# Designing a nanobody against a sigma-70 region 2 protein

The target was an RNA polymerase sigma-70 region 2 domain-containing protein from the FCB group, possibly a single domain of it.

Target sequence: MDTVSRGVLLNLELHDAQLVSAVLAGDRSAYDVLRRRYKNLVYGVALSLIEGFDDAESAAQESFVQAYLTLDRLENPDRFGAWVNGICCNISRM

Starting nanobody, numbered sequentially along the chain: QVKLEESGGGLVQAGRSLRLSCAASEHFDNFNLIGWFRQAPGKERESVAVIQIRGDSTSYADSVKGRFTISRDNAKKTLYLQMNSLKPEDTAVYYCAAFSRSSRGEFSWGQGTQVTVSS

Folding the sequences together gives this model.
Amino acid sequence: MDTVSRGVLLNLELHDAQLVSAVLAGDRSAYDVLRRRYKNLVYGVALSLIEGFDDAESAAQESFVQAYLTLDRLENPDRFGAWVNGICCNISRM
Amino acid sequence: QVKLEESGGGLVQAGRSLRLSCAASEHFDNFNLIGWFRQAPGKERESVAVIQIRGDSTSYADSVKGRFTISRDNAKKTLYLQMNSLKPEDTAVYYCAAFSRSSRGEFSWGQGTQVTVSS
């Protein structure tokens, strides 16, 4: 299992575009990597617009849900981070 | 390439106080948010206290409300965290961070300062 564990750690360093392609092909675990990679950035967007840490965290979670449900609309897969931040801005201003 | 430098950490007994400082290389008006975050061993980093620069509003984690106070001196480009009534569960590395929603939407992080609260 050490070899499989090391393979998983190397996969965690995949570029955004590779992860987006994997998610679109049905690999849900690739989306967990994208969420971990960007959770602090998306939370920062929410924190900058919403008072209250619980409300900001809820907005960040919703942003990742919306991004997942609409992932096929992302035109440049290398821009996932900027794209989900935009979703978060829209949600946080509601 | 914002530079943030924390200071003021150390070992302190429960019930006592510490004041953390963070020197920034840029004016705070360049950011949307600046604040303090912390990470205890084996835990995820969490928000402690933040200032939304526009409007100058502050938010605190429930676990620190009434004990910690965030403040800033714009002229000195310095952010502060006054930590009173410290508890062992406040033990963590404390990070100063600044966030800008500009085209990249990025946090800039300091190197962190260790705070250890003994009982």

All structures and outcomes here are computational predictions, and none has been tested experimentally.

## CDR1 and CDR3 along the target helix

The first candidate carried N32->H in CDR1, where the binder's asparagine only grazed target S48. Under this mutation, predicted binding was much worse. The complex could not be modelled reliably, and so light an original contact did not explain the loss.

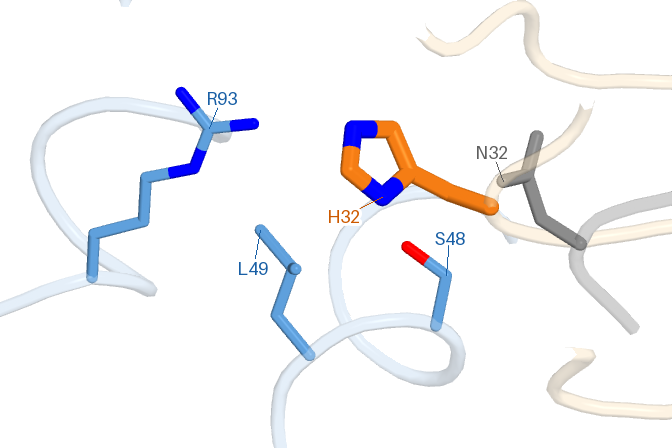
N32->H beside target S48, L49 and R93, with the old side chain gray, the new one orange and target residues blue. Only one of the repeated predictions is pictured each time, with dashes for its possible hydrogen bonds; the text follows the consensus of the predictions, so the two can differ.

The next candidate paired F99->H with R101->K in CDR3. F99 lay against target G44, V45 and S48, while R101 hydrogen-bonded to S48, touched L49 and sat near the like-charged R93. The short version: likely much worse binding. No dependable pose emerged. A polar histidine may have suited the largely nonpolar patch poorly, but the two effects could not be separated.

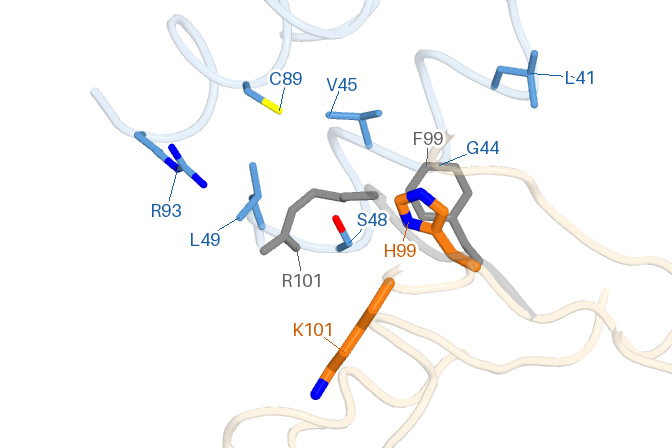
F99->H and R101->K, overlaid on the earlier pose, near target G44, V45, S48 and R93.

L33->F replaced a CDR1 leucine resting on target L47 and S48. The mutation greatly boosted predicted affinity, and this candidate became the current lead. The ring kept both contacts and also reached G44. Glycine leaves a helix surface exposed, which a flat ring could plausibly cover. Binder N32 and R101 also gained packing, while F37 and Q52 lost some.

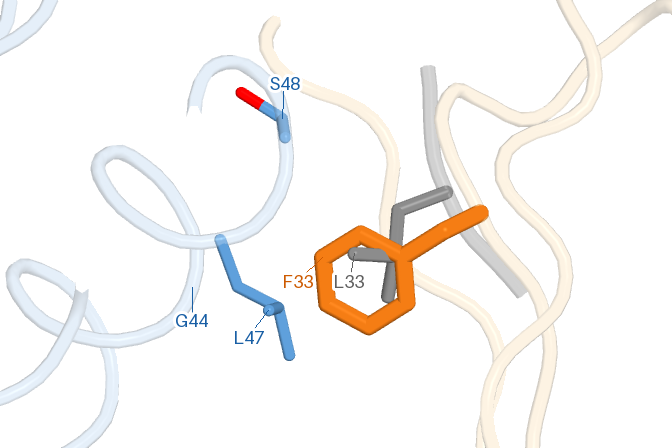
L33->F with target G44, L47 and S48.

F33->M then exchanged that ring, which spanned target G44, L47 and S48, for a flexible chain. The predicted affinity class was severely compromised. No convincing complex formed in the model, suggesting that hydrophobicity alone was insufficient here.

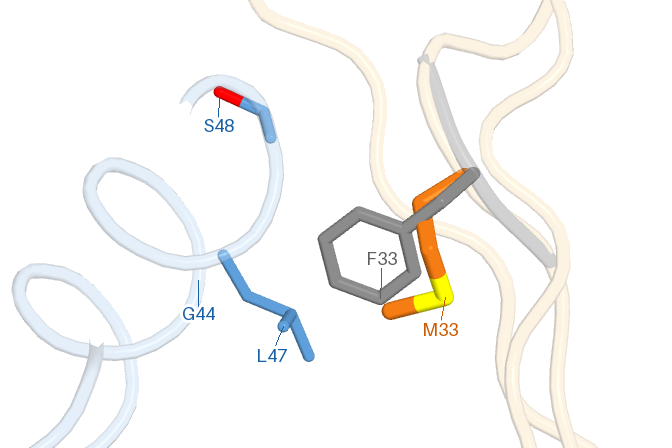
F33->M, overlaid on the earlier pose, with target G44, L47 and S48.

## CDR2 and the target loop

S57->E altered a binder serine that hydrogen-bonded to target E51. At a quick pass, it seemed to hurt predicted binding badly. The pose became uncertain, possibly because the mutation set one carboxylate beside another.

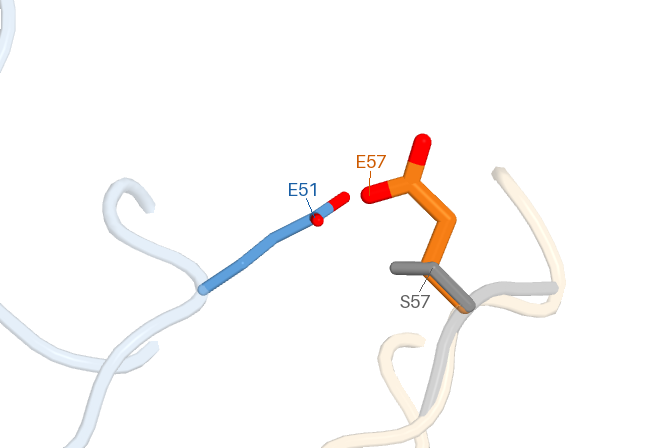
S57->E, overlaid on the earlier pose, next to target E51.

Q52->R and S59->D came together. Binder Q52 hydrogen-bonded to the backbone of target L47 and I50, and S59 leaned on F53. Modelling placed the pair above the current lead, which it replaced. R52 kept both backbone bonds and added packing on E51. D59 touched E51 and F53 and bonded to the G52 backbone. Fuller coverage of the loop may have outweighed losing the S57 hydrogen bond and some packing on target S48, though neither mutation could be credited alone.

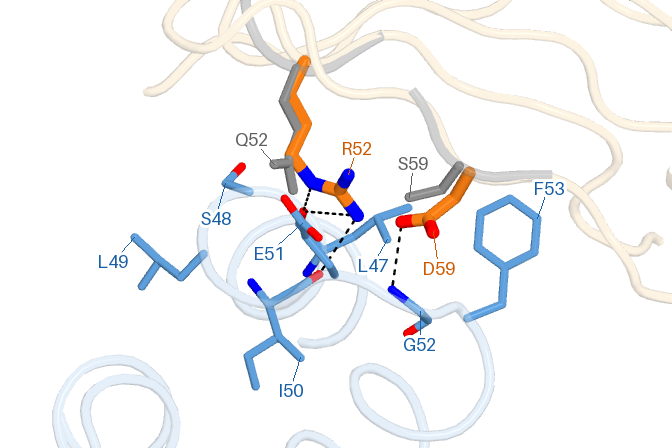
Q52->R and S59->D along target L47, I50, E51, G52 and F53.

## The helix face and its margins

F99->Y added a hydroxyl to the binder ring lying on target G44 and V45. Under this mutation, computed binding was far worse. Tyrosine retained both contacts and even hydrogen-bonded to the V45 backbone. The cost of burying a polar group may have exceeded what that bond returned.

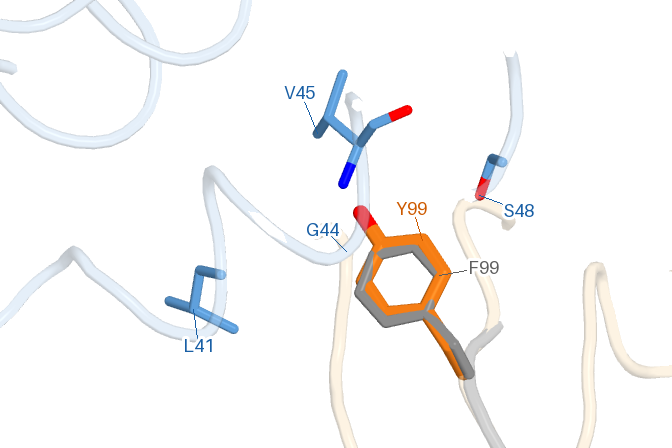
F99->Y with target L41, G44, V45 and S48.

F33->V put a small, branched side chain where the ring covered target G44, L47 and S48. The short version: likely worse binding. Valine held L47 and S48 but missed G44, supporting the idea that this reach mattered.

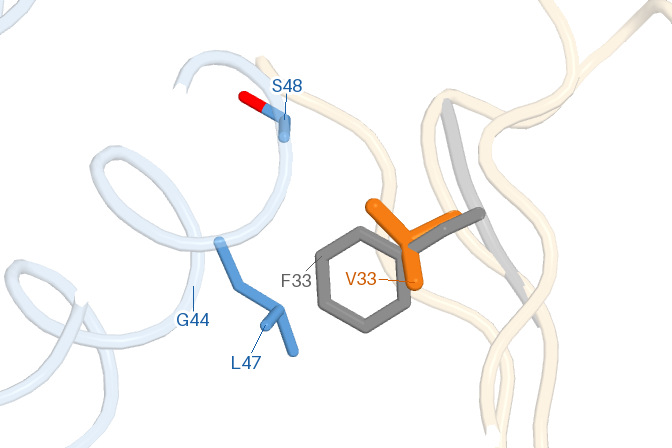
F33->V with target G44, L47 and S48.

R104->T changed a CDR3 residue whose backbone hydrogen-bonded to target N85. The mutation left predicted affinity about the same and was not carried forward. The bond persisted, presumably because it did not depend on the side chain.

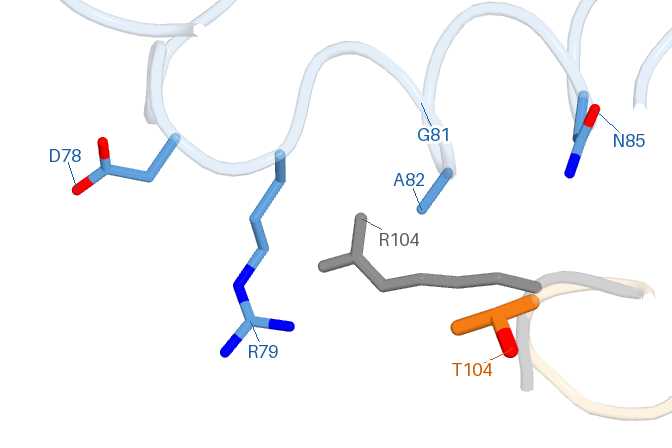
R104->T near target D78, R79, A82 and N85.

F33->W and F99->W enlarged two binder rings at once. F33 had covered target G44, L47 and S48, and F99 had covered G44 and V45. The computed affinity class was heavily compromised. Both tryptophans kept those contacts, with W33 adding a bond to the G44 backbone and W99 reaching S48, while D59 lost its packing on E51. Crowding around G44 was one possible cause.

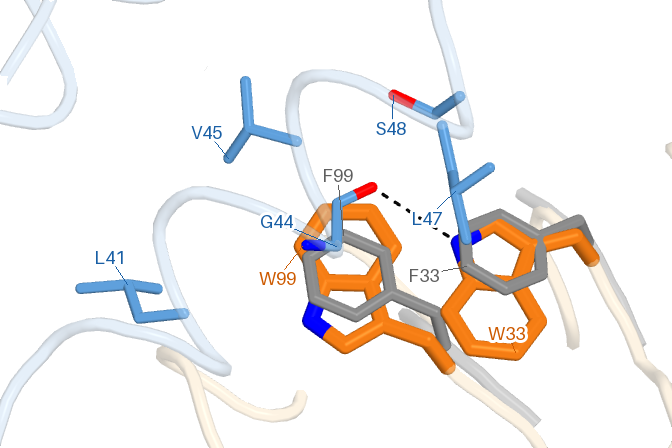
F33->W and F99->W over target G44, V45, L47 and S48.

G105->T gave a side chain to a CDR3 position that only brushed target L41. At a quick pass, it seemed to help predicted binding, and the candidate became the current lead. Threonine packed against L41, probably adding nonpolar contact, and may also have stiffened the loop. The gain came despite binder R101 again lying near target R93.

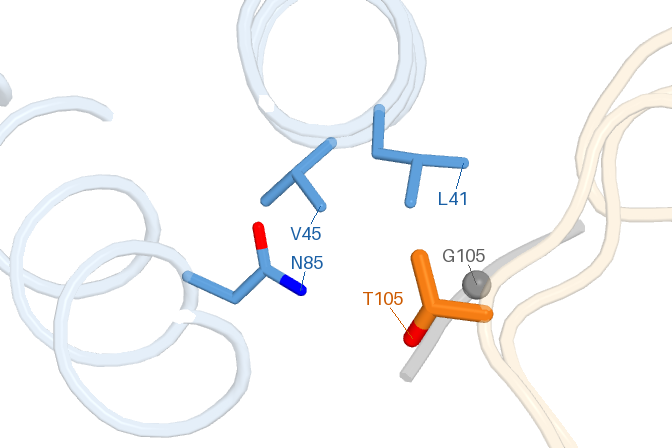
G105->T with target L41, V45 and N85.

## Where the helix meets the loop

R52->F replaced the binder arginine that bonded to the backbone of target L47 and I50 and lay along E51. Modelling placed it far below the current lead. Phenylalanine touched L47 and E51 but made neither hydrogen bond, and binder V50, D59 and R101 each lost a contact. Backbone carbonyls at a helix end favor donors, which glutamine and arginine could probably supply and this ring could not.

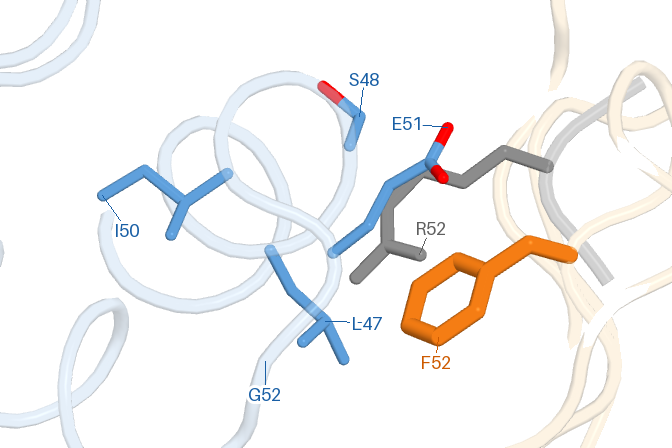
R52->F with target L47, I50 and E51.

V50->F was combined with S57->A in CDR2. V50 sat against target L47 and F53, whereas S57 now scarcely met E51. Under these mutations, expected binding was much worse. No trustworthy pose was found. The ring may have been too large for valine's space, although the alanine could also have contributed.

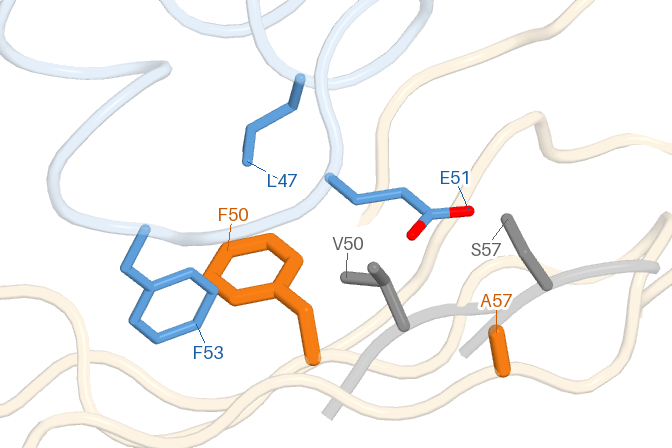
V50->F and S57->A near target L47, E51 and F53.

F99->W was next tried alone, at a point when binder F99 contacted target L41, G44 and V45. The short version: likely far worse binding. Tryptophan touched S48 instead of L41, and binder R101 left V45, suggesting that the larger ring fitted poorly. This mutation might therefore have accounted for the double tryptophan result, leaving the effect of W33 unknown.

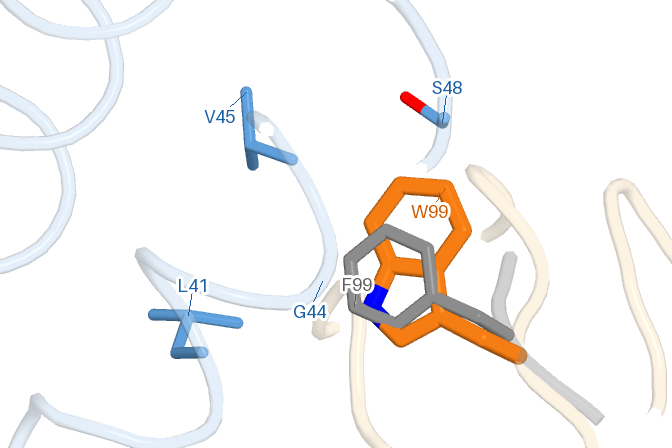
F99->W with target L41, G44, V45 and S48.

F33->I put another branched residue in place of the ring on target G44, L47 and S48. The mutation compromised predicted affinity. Like valine, isoleucine kept L47 and S48 but not G44, and a new salt bridge from binder E44 to target K39 apparently did not compensate.

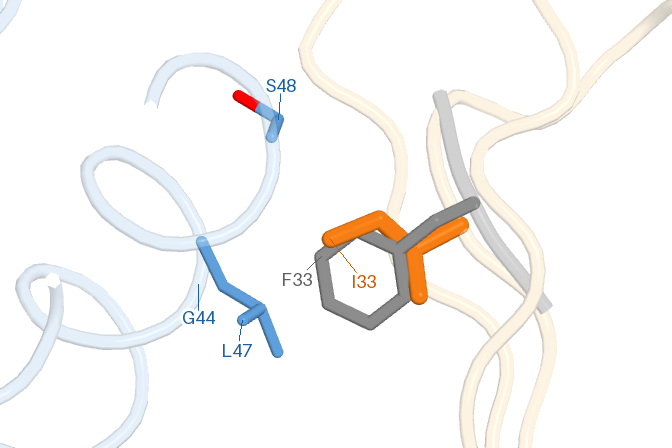
F33->I with target G44, L47 and S48.

V50->R accompanied D59->T. Binder V50 touched target L47 and F53, while D59 touched E51 and F53 and bonded to the G52 backbone. The modelled affinity class was sharply compromised. R50 formed a salt bridge with E51 and bonded to the backbone of L47, I50 and E51, and T59 bonded to E51 instead of G52. Meanwhile, binder R52 lost its bond to L47. The arginines may have competed for the same site, but neither mutation was tested alone.

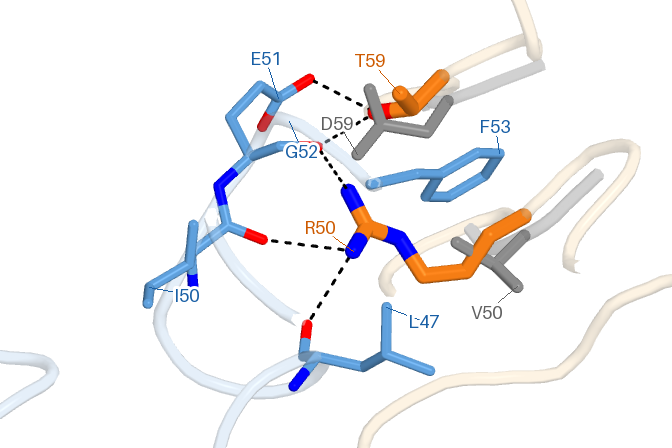
V50->R and D59->T with target L47, I50, E51, G52 and F53.

## CDR1 beside target S48

N32->G removed a binder side chain that made only glancing contact with target S48. At a quick pass, it seemed to hurt predicted binding greatly. The glancing contact remained, but binder R101 lost its packing on V45 and T105 its packing on L41. Since histidine also fared poorly, asparagine may have helped shape the binder's loops.

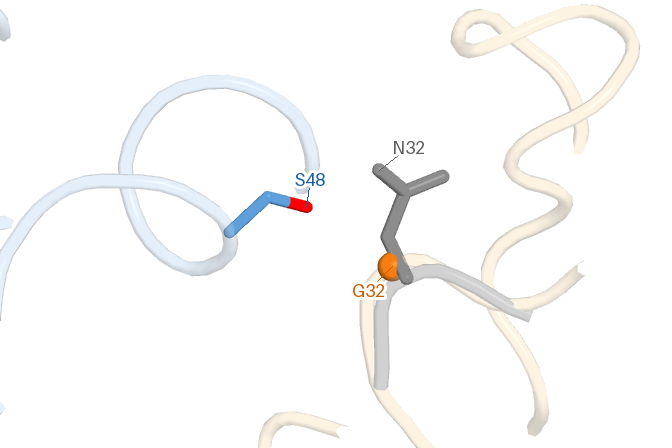
N32->G beside target S48.

F33->T placed a small polar residue where the ring met target G44, L47 and S48. Modelling put it far below the current lead. Threonine missed G44 and only skimmed the other two. It fared worse than the similarly shaped valine, suggesting that this patch preferred nonpolar cover.

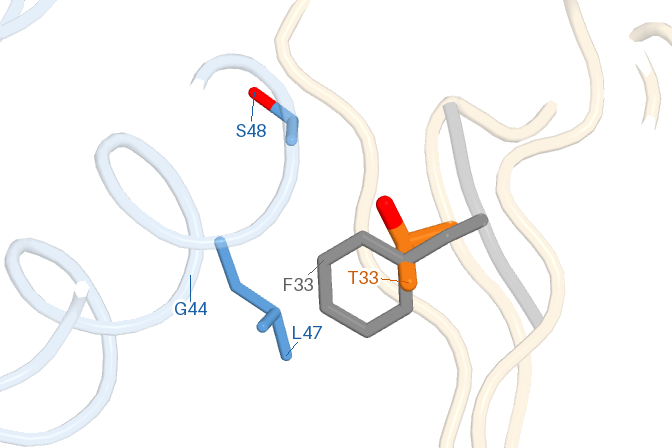
F33->T with target G44, L47 and S48.

## The whole interface

The best design overall carried L33->F, Q52->R, S59->D and G105->T. It was predicted to bind far better than the starting nanobody, with a confidently modelled interface.

Final sequence: QVKLEESGGGLVQAGRSLRLSCAASEHFDNFNFIGWFRQAPGKERESVAVIRIRGDSTDYADSVKGRFTISRDNAKKTLYLQMNSLKPEDTAVYYCAAFSRSSRTEFSWGQGTQVTVSS

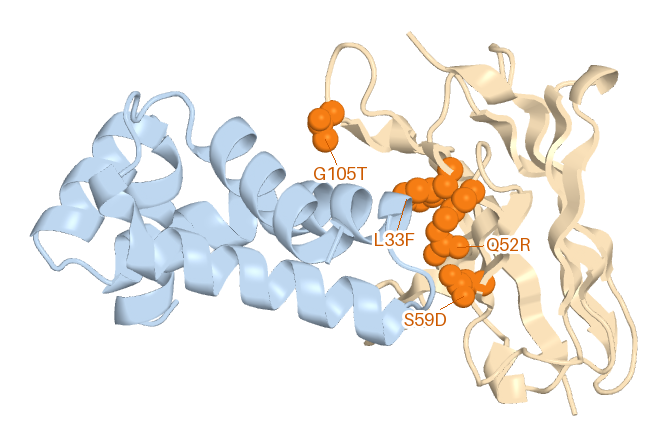
The final complex, with the target pale blue, the binder pale orange and side chains that differ from the start as orange spheres.

On the target helix from N40 to S48, the predictions favored phenylalanine at binder positions 33 and 99, both covering G44. Threonine at 105 added packing on target L41, and the untested binder F107 lay on N40 and G44. Asparagine was preferred at 32 despite its minimal contact, while 104 tolerated threonine in place of arginine.

Around the target loop, the predictions favored a hydrogen-bond donor at binder position 52 for the L47 and I50 backbone, with arginine paired with D59 doing best. Compact binder residues V50, S47 and A61 surrounded target F53, and S47 also bonded to target Y43.

The predictions argued against aliphatic or small polar residues at binder position 33, tyrosine or tryptophan at 99, phenylalanine at 52 and glutamate at 57. Bulky residues at 50 also looked unfavorable, though they were tried only in pairs. Extra hydrogen bonds and salt bridges repeatedly accompanied weaker predicted binding, so the fit of each side chain appeared to matter more than added polar contacts.